User: What is the target?

Reply: It is a ubiquitin Mut7-C domain-containing protein from Bacillota, possibly just one domain of it. The site spans a strand from isoleucine to glutamate, the loop after it and a neighbouring helix, mixing hydrophobic and charged side chains.

User: Here is the target sequence: MLITIELKGQLIWCVDKKKTIPIETFEGNLKDLIILLRLPESEIGMILVNQKKEPLSYCVKDNDHIIIVPVVGGG

And here is the starting nanobody: QVQLVESGGGLVQAGGSLRLSCAASGITLSNNYMAWYRQDPGKQRALVARILPDDSIGYDDSVKGRFTISRDNAKNTVHLQMNSLKPEDTAVYYCNAIVGRNFRPYWGQGTQVTVSS

What are the designs judged on?

Reply: Every structure and binding outcome here comes from computation, with nothing measured. Numbering is sequential along each chain rather than following an antibody scheme.

User: The first variant is N31E/R50Q/N102Y. The binder's Asn31 backbone hydrogen-bonds to target Arg38, Arg50 forms a salt bridge with target Asp32, and Asn102 hydrogen-bonds to target Lys18. What happens?

Reply: It is predicted to bind more weakly, with no reliable pose. Neutral glutamine cannot keep the salt bridge, which may contribute.

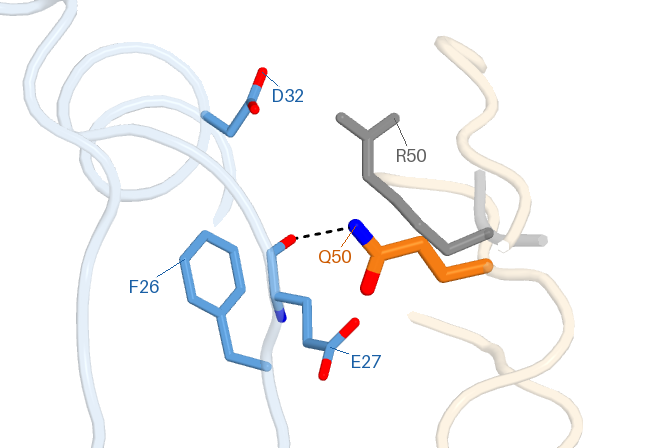
R50Q is shown near target Phe26, Glu27 and Asp32, with the old side chain gray, the new one orange and target residues blue. The close-ups each come from a single predicted structure, whose polar contacts are dashed; the text goes by what most predictions agree on, which may be fewer bonds.

User: What about L52F/N96D/F103Y? Leu52 in CDR2 lies against target Asp32 and Ile35. In CDR3, Asn96 grazes target Thr25, and Phe103 meets target Val15, Ile21, Leu36 and Leu37.

Reply: Predicted affinity decreases sharply, and the placement is uncertain. Extra bulk, a new charge or a hydroxyl among hydrophobic residues could each be responsible.

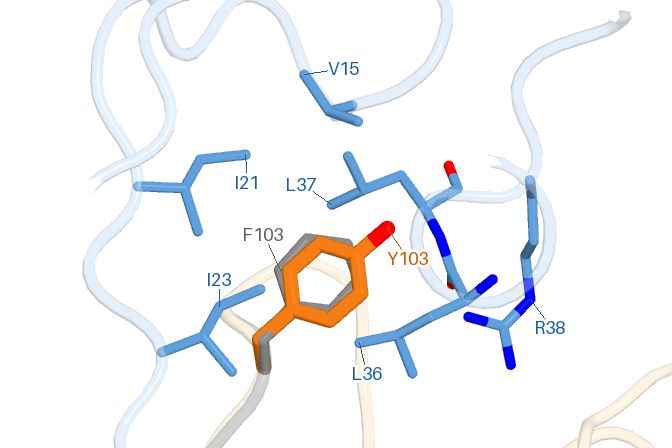
F103Y is overlaid on the earlier pose near target Val15, Ile21, Leu36 and Leu37.

User: Y33D/L52Q/N102R changes those Leu52 and Asn102 contacts, plus Tyr33 in CDR1, which rests on target Leu36.

Reply: Much weaker binding is predicted, without a dependable pose. Two hydrophobic contacts turn polar, probably a poor match for target Ile35 and Leu36.

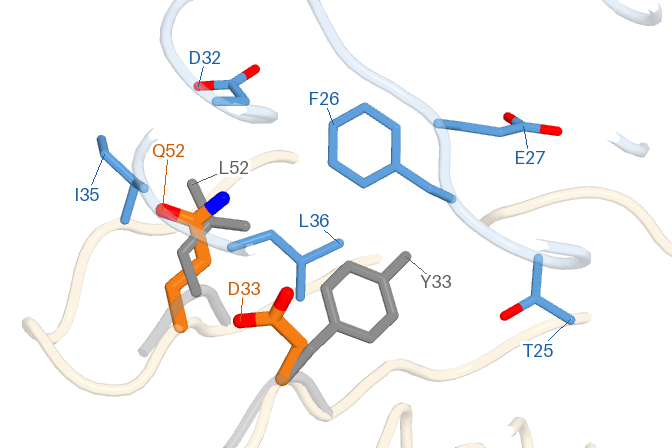
Y33D/L52Q is overlaid on the earlier pose near target Asp32, Ile35 and Leu36.

User: And N31Q/Y33R, at the CDR1 contacts with target Arg38 and Leu36?

Reply: Predicted affinity falls a long way, and no clear pose emerges. Arginine may be a poor substitute for a flat ring against leucine.

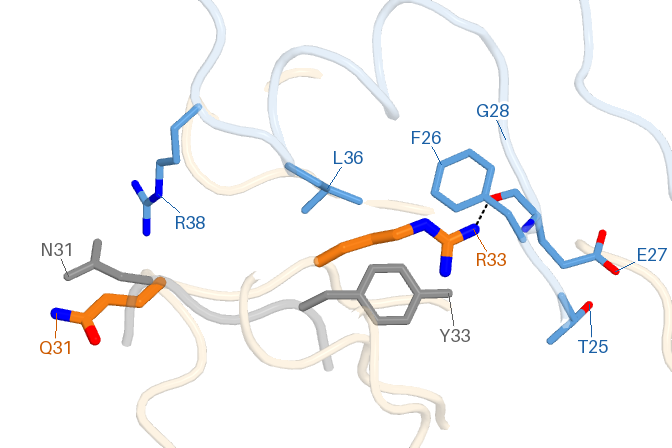
Y33R/N31Q is shown with target Phe26, Leu36 and Arg38.

User: Y33R/L52A replaces the ring on target Leu36 and the leucine on target Asp32 and Ile35.

Reply: This variant is predicted to bind far more weakly, again with an unresolved pose. The shared arginine is a suspect, though alanine also removes hydrophobic surface.

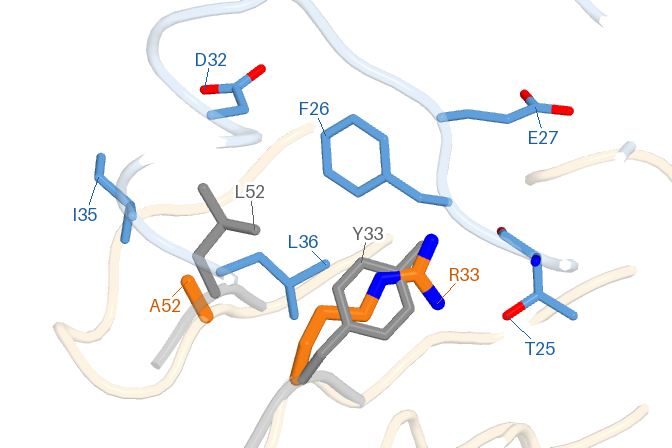
Y33R/L52A is overlaid on the earlier pose near target Asp32, Ile35 and Leu36.

User: How does R50L/P53T/N96M fare? Besides the Arg50 salt bridge and Asn96's light touch on target Thr25, it alters Pro53, which contacts target Ile35, Leu36 and Arg38.

Reply: A large decrease in affinity is predicted, with no trustworthy pose. Losing the charge pair and loosening CDR2 are both plausible causes.

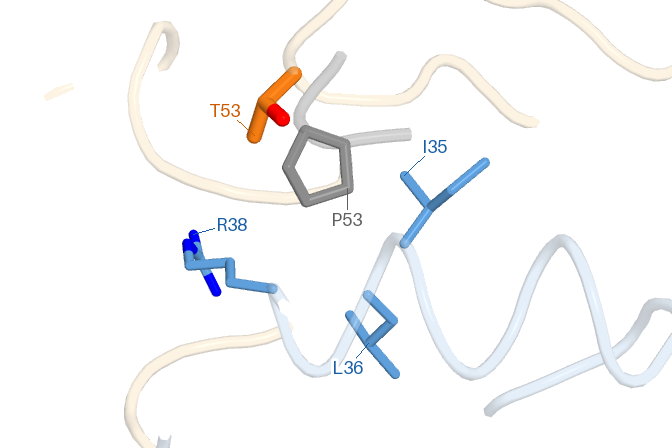
P53T is overlaid on the earlier pose near target Ile35, Leu36 and Arg38.

User: Next is N31D/I98L. Asn31 bonds to target Arg38, and Ile98 in CDR3 sits against target Phe26 and Leu36.

Reply: It is predicted to bind more tightly and becomes the running best. Both positions keep their contacts. The binder's Tyr33 gains packing on target Phe26, and both Tyr33 and Arg50 now hydrogen-bond to the target's Glu27 backbone. Binder Asn32 loses target Arg38, and Pro53 loses that residue and target Ile35. The acid may complement Arg38, or leucine may reseat the interface.

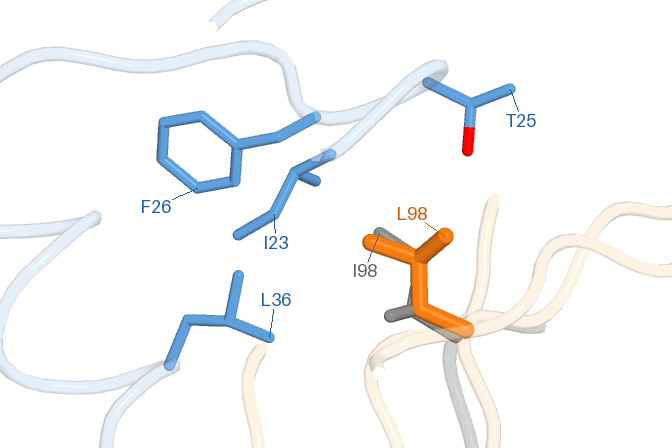
I98L is shown with target Thr25, Phe26 and Leu36.

User: From there, what about Y33F/R101M/F103E? Tyr33 bonds to the target's Thr25 and Glu27 backbone and touches its Phe26 and Leu36. Arg101 lies on target Asp16, and Phe103 on target Ile21, Ile23, Leu36 and Leu37.

Reply: Predicted affinity decreases steeply, leaving no credible pose. Phenylalanine lacks tyrosine's bonding hydroxyl, and glutamate brings charge to a hydrophobic patch, both likely costs.

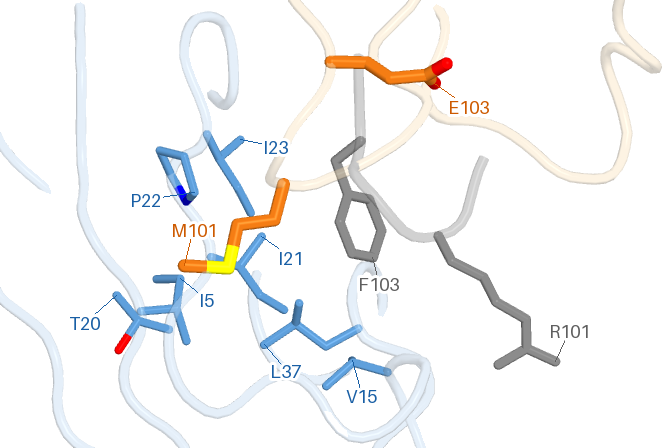
R101M/F103E is overlaid on the earlier pose near target Val15, Ile21, Ile23 and Leu37.

User: Consider N96Y/L98N. Asn96 now hydrogen-bonds to target Thr25, while Leu98 covers target Phe26 and Leu36.

Reply: Weaker binding is predicted. Tyr96 rests on target Thr25 and bonds to the target's Glu24 backbone, but Asn98 only brushes target Ile23, Thr25 and Leu36. The lost hydrophobic packing probably outweighs the new bond.

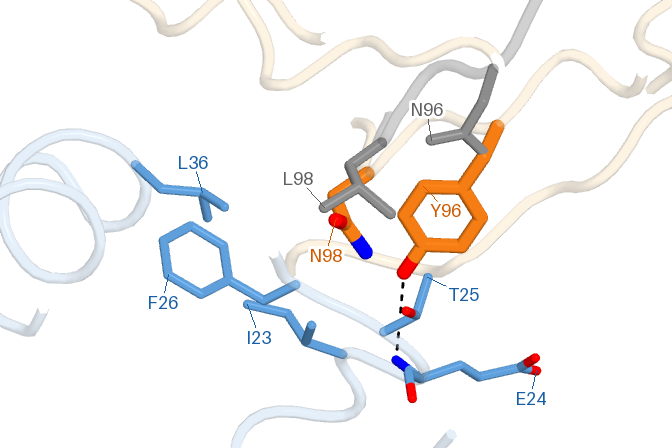
L98N/N96Y is shown with target Glu24, Thr25, Phe26 and Leu36.

User: R50Y/L98D/R101G changes that same leucine, the arginine bonded to target Glu27 and Asp32, and the arginine on target Asp16.

Reply: The variant is predicted to bind much more weakly and has no settled pose. Removing two arginines near target acids and placing charge beside target Phe26 could all hurt.

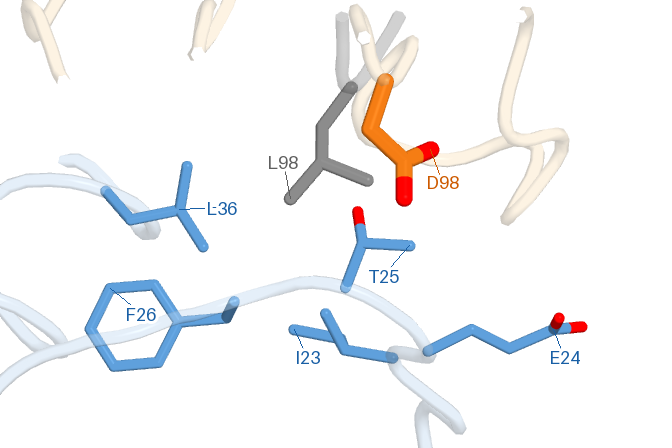
L98D is overlaid on the earlier pose near target Thr25, Phe26 and Leu36.

User: What does L29V/P53I/G58K do? Leu29 in CDR1 and Gly58 in CDR2 make no lasting target contact, and Pro53 touches target Leu36.

Reply: Predicted affinity increases, making this the running best. Val29 still has no steady contact, Ile53 meets target Arg38, and Lys58 lies against target Glu27. Binder Leu98 also gains target Thr25, and Arg101 forms a salt bridge with target Asp16. Lysine beside an acid plausibly helps, though its effect is not isolated.

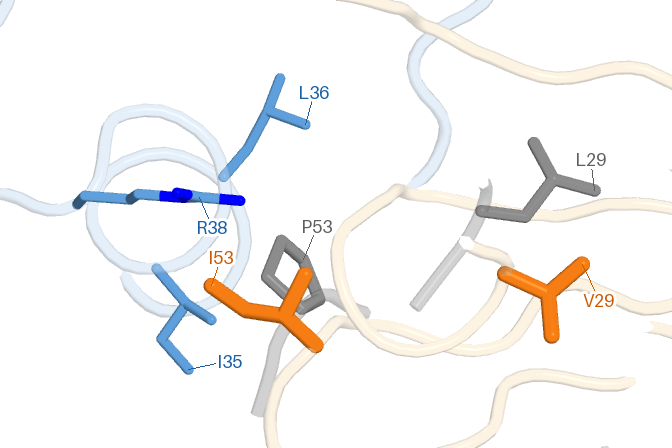
P53I/L29V is shown with target Ile35, Leu36 and Arg38.

User: And D31F/S56D? Asp31 has the backbone bond to target Arg38, and Ser56 in CDR2 skims target Asp32.

Reply: It is predicted to bind more weakly. Phe31 keeps the bond, but Asp56 sits close to target Asp32, suggesting repulsion. The binder's Lys58 contact and Arg101 salt bridge also disappear.

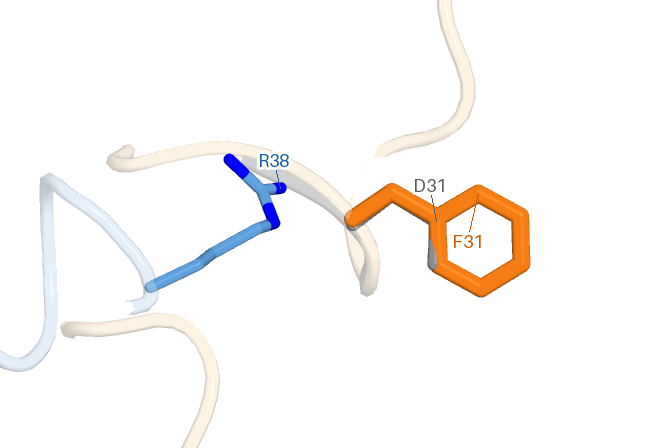
D31F is shown with target Arg38.

User: D31G/F103M alters that Arg38 partner and the ring on target Ile21, Ile23, Leu36 and Leu37.

Reply: Predicted affinity decreases. Gly31 retains the backbone bond, while Met103 no longer reaches target Ile21. Flexible methionine may fill the patch less well, and losing the acid near target Arg38 could also matter.

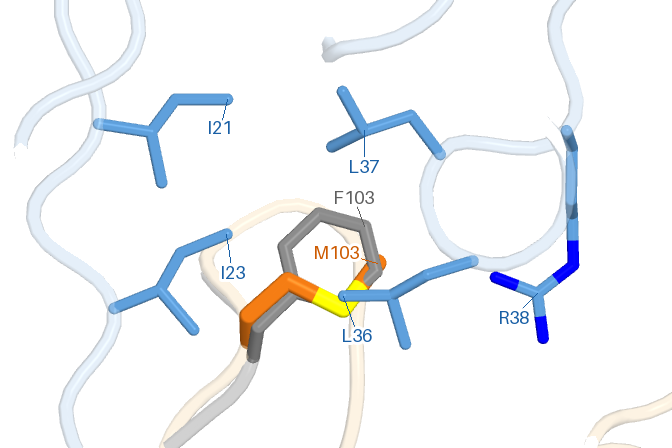
F103M is shown with target Ile21, Ile23, Leu36 and Leu37.

User: How about D54G/N102R/F103Y? Asp54 in CDR2 touches target Ile35, Asn102 bonds to target Lys18, and Phe103 covers the hydrophobic patch.

Reply: The prediction is weaker binding. Gly54 loses its contact, and Arg102 puts positive charge near target Lys18. Tyr103 keeps the packing and adds a bond to the target's Leu36 backbone, so the other two replacements seem likelier causes.

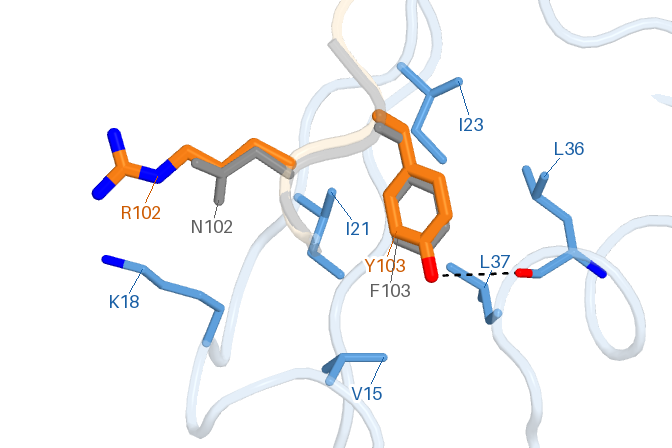
F103Y/N102R is shown with target Lys18, Ile21, Leu36 and Leu37.

User: D54P/N96T replaces the residues touching target Ile35 and bonding to target Thr25.

Reply: Predicted affinity drops substantially. Pro54 hardly reaches target Ile35, and Thr96 has no steady contact. Binder Ile53 loses target Arg38, and Leu98 loses target Thr25 and Leu36. Proline may distort CDR2, while threonine may be too short to bond.

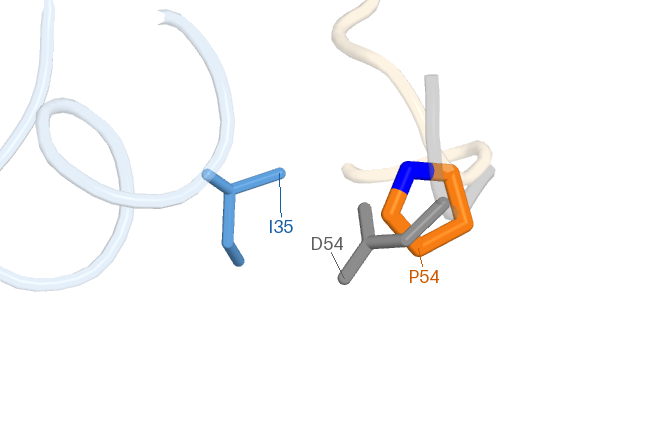
D54P is shown with target Ile35.

User: What about L98I/G100S? Leu98 contacts target Thr25, Phe26 and Leu36, while Gly100 in CDR3 has no stable partner.

Reply: This variant is predicted to bind more tightly and becomes the running best. The restored Ile98 keeps target Phe26 and Leu36, and Ser100 grazes target Arg38. Binder Arg101 loses target Asp16, and Phe103 loses target Ile23, so the contacts do not explain the gain. Serine might steady the loop.

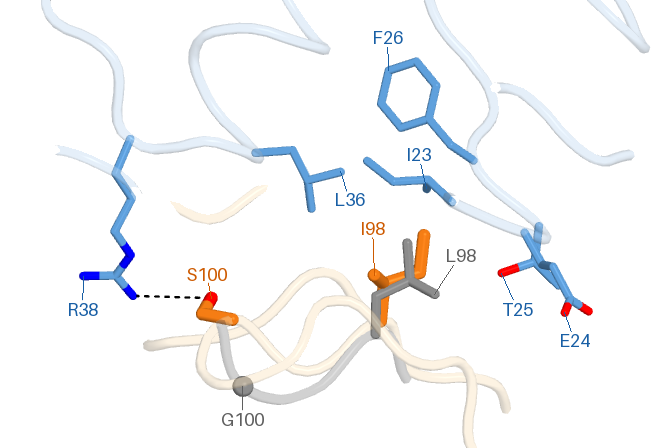
L98I/G100S is shown with target Phe26, Leu36 and Arg38.

User: And Y33N/S100A/F103W? Tyr33 holds the target's Thr25 to Glu27 stretch and Leu36, Ser100 brushes target Arg38, and Phe103 meets target Val15, Ile21, Leu36 and Leu37.

Reply: Far weaker binding is predicted, with no convincing pose. Asparagine probably lacks tyrosine's reach and packing surface, and tryptophan may crowd the patch.

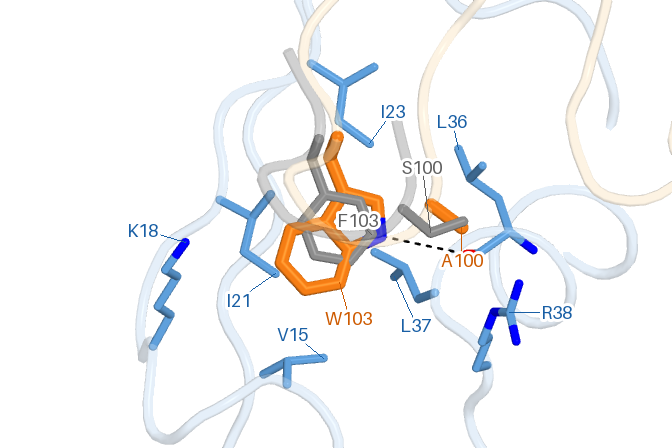
F103W/S100A is shown with target Val15, Ile21, Leu36, Leu37 and Arg38.

User: Which design is best overall?

Reply: It carries L29V/N31D/P53I/G58K/G100S relative to the start. It is predicted to bind far more tightly, with a confidently modelled interface.

Its sequence is: QVQLVESGGGLVQAGGSLRLSCAASGITVSDNYMAWYRQDPGKQRALVARILIDDSIKYDDSVKGRFTISRDNAKNTVHLQMNSLKPEDTAVYYCNAIVSRNFRPYWGQGTQVTVSS

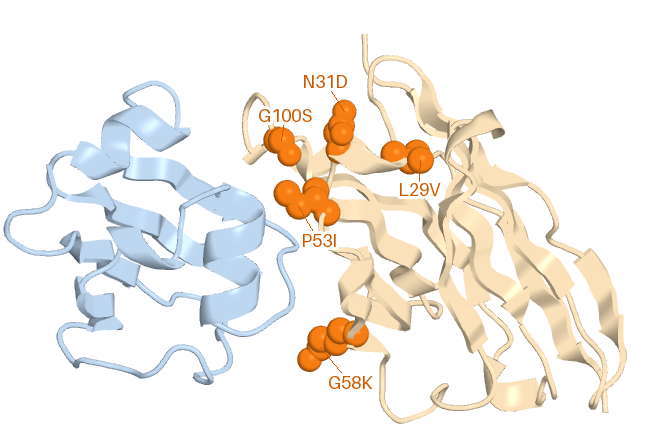
The final complex shows the target in pale blue and the binder in pale orange, with side chains that differ from the start as orange spheres.

User: What does this target want from a binder?

Reply: The predictions favor hydrophobic cover around target Leu36: tyrosine at binder position 33, isoleucine or leucine at 98, and phenylalanine at 103, with Leu52 and Ile53 against target Ile35. Every variant replacing Tyr33 is predicted to bind far more weakly.

Around that core, they favor polar partners. Binder Tyr33, framework Tyr37 and Arg50 bond to the target's backbone at Thr25 or Glu27, and Asn96 bonds to target Thr25. Binder Arg50 and Lys58 face target Asp32 and Glu27, while Asp31 bonds to target Arg38 through its backbone.

They disfavor small polar or charged residues in the core, glycine or proline at binder position 54, and like charges beside target Asp32 or Lys18. Because replacements always come in groups, each single-position preference remains an inference.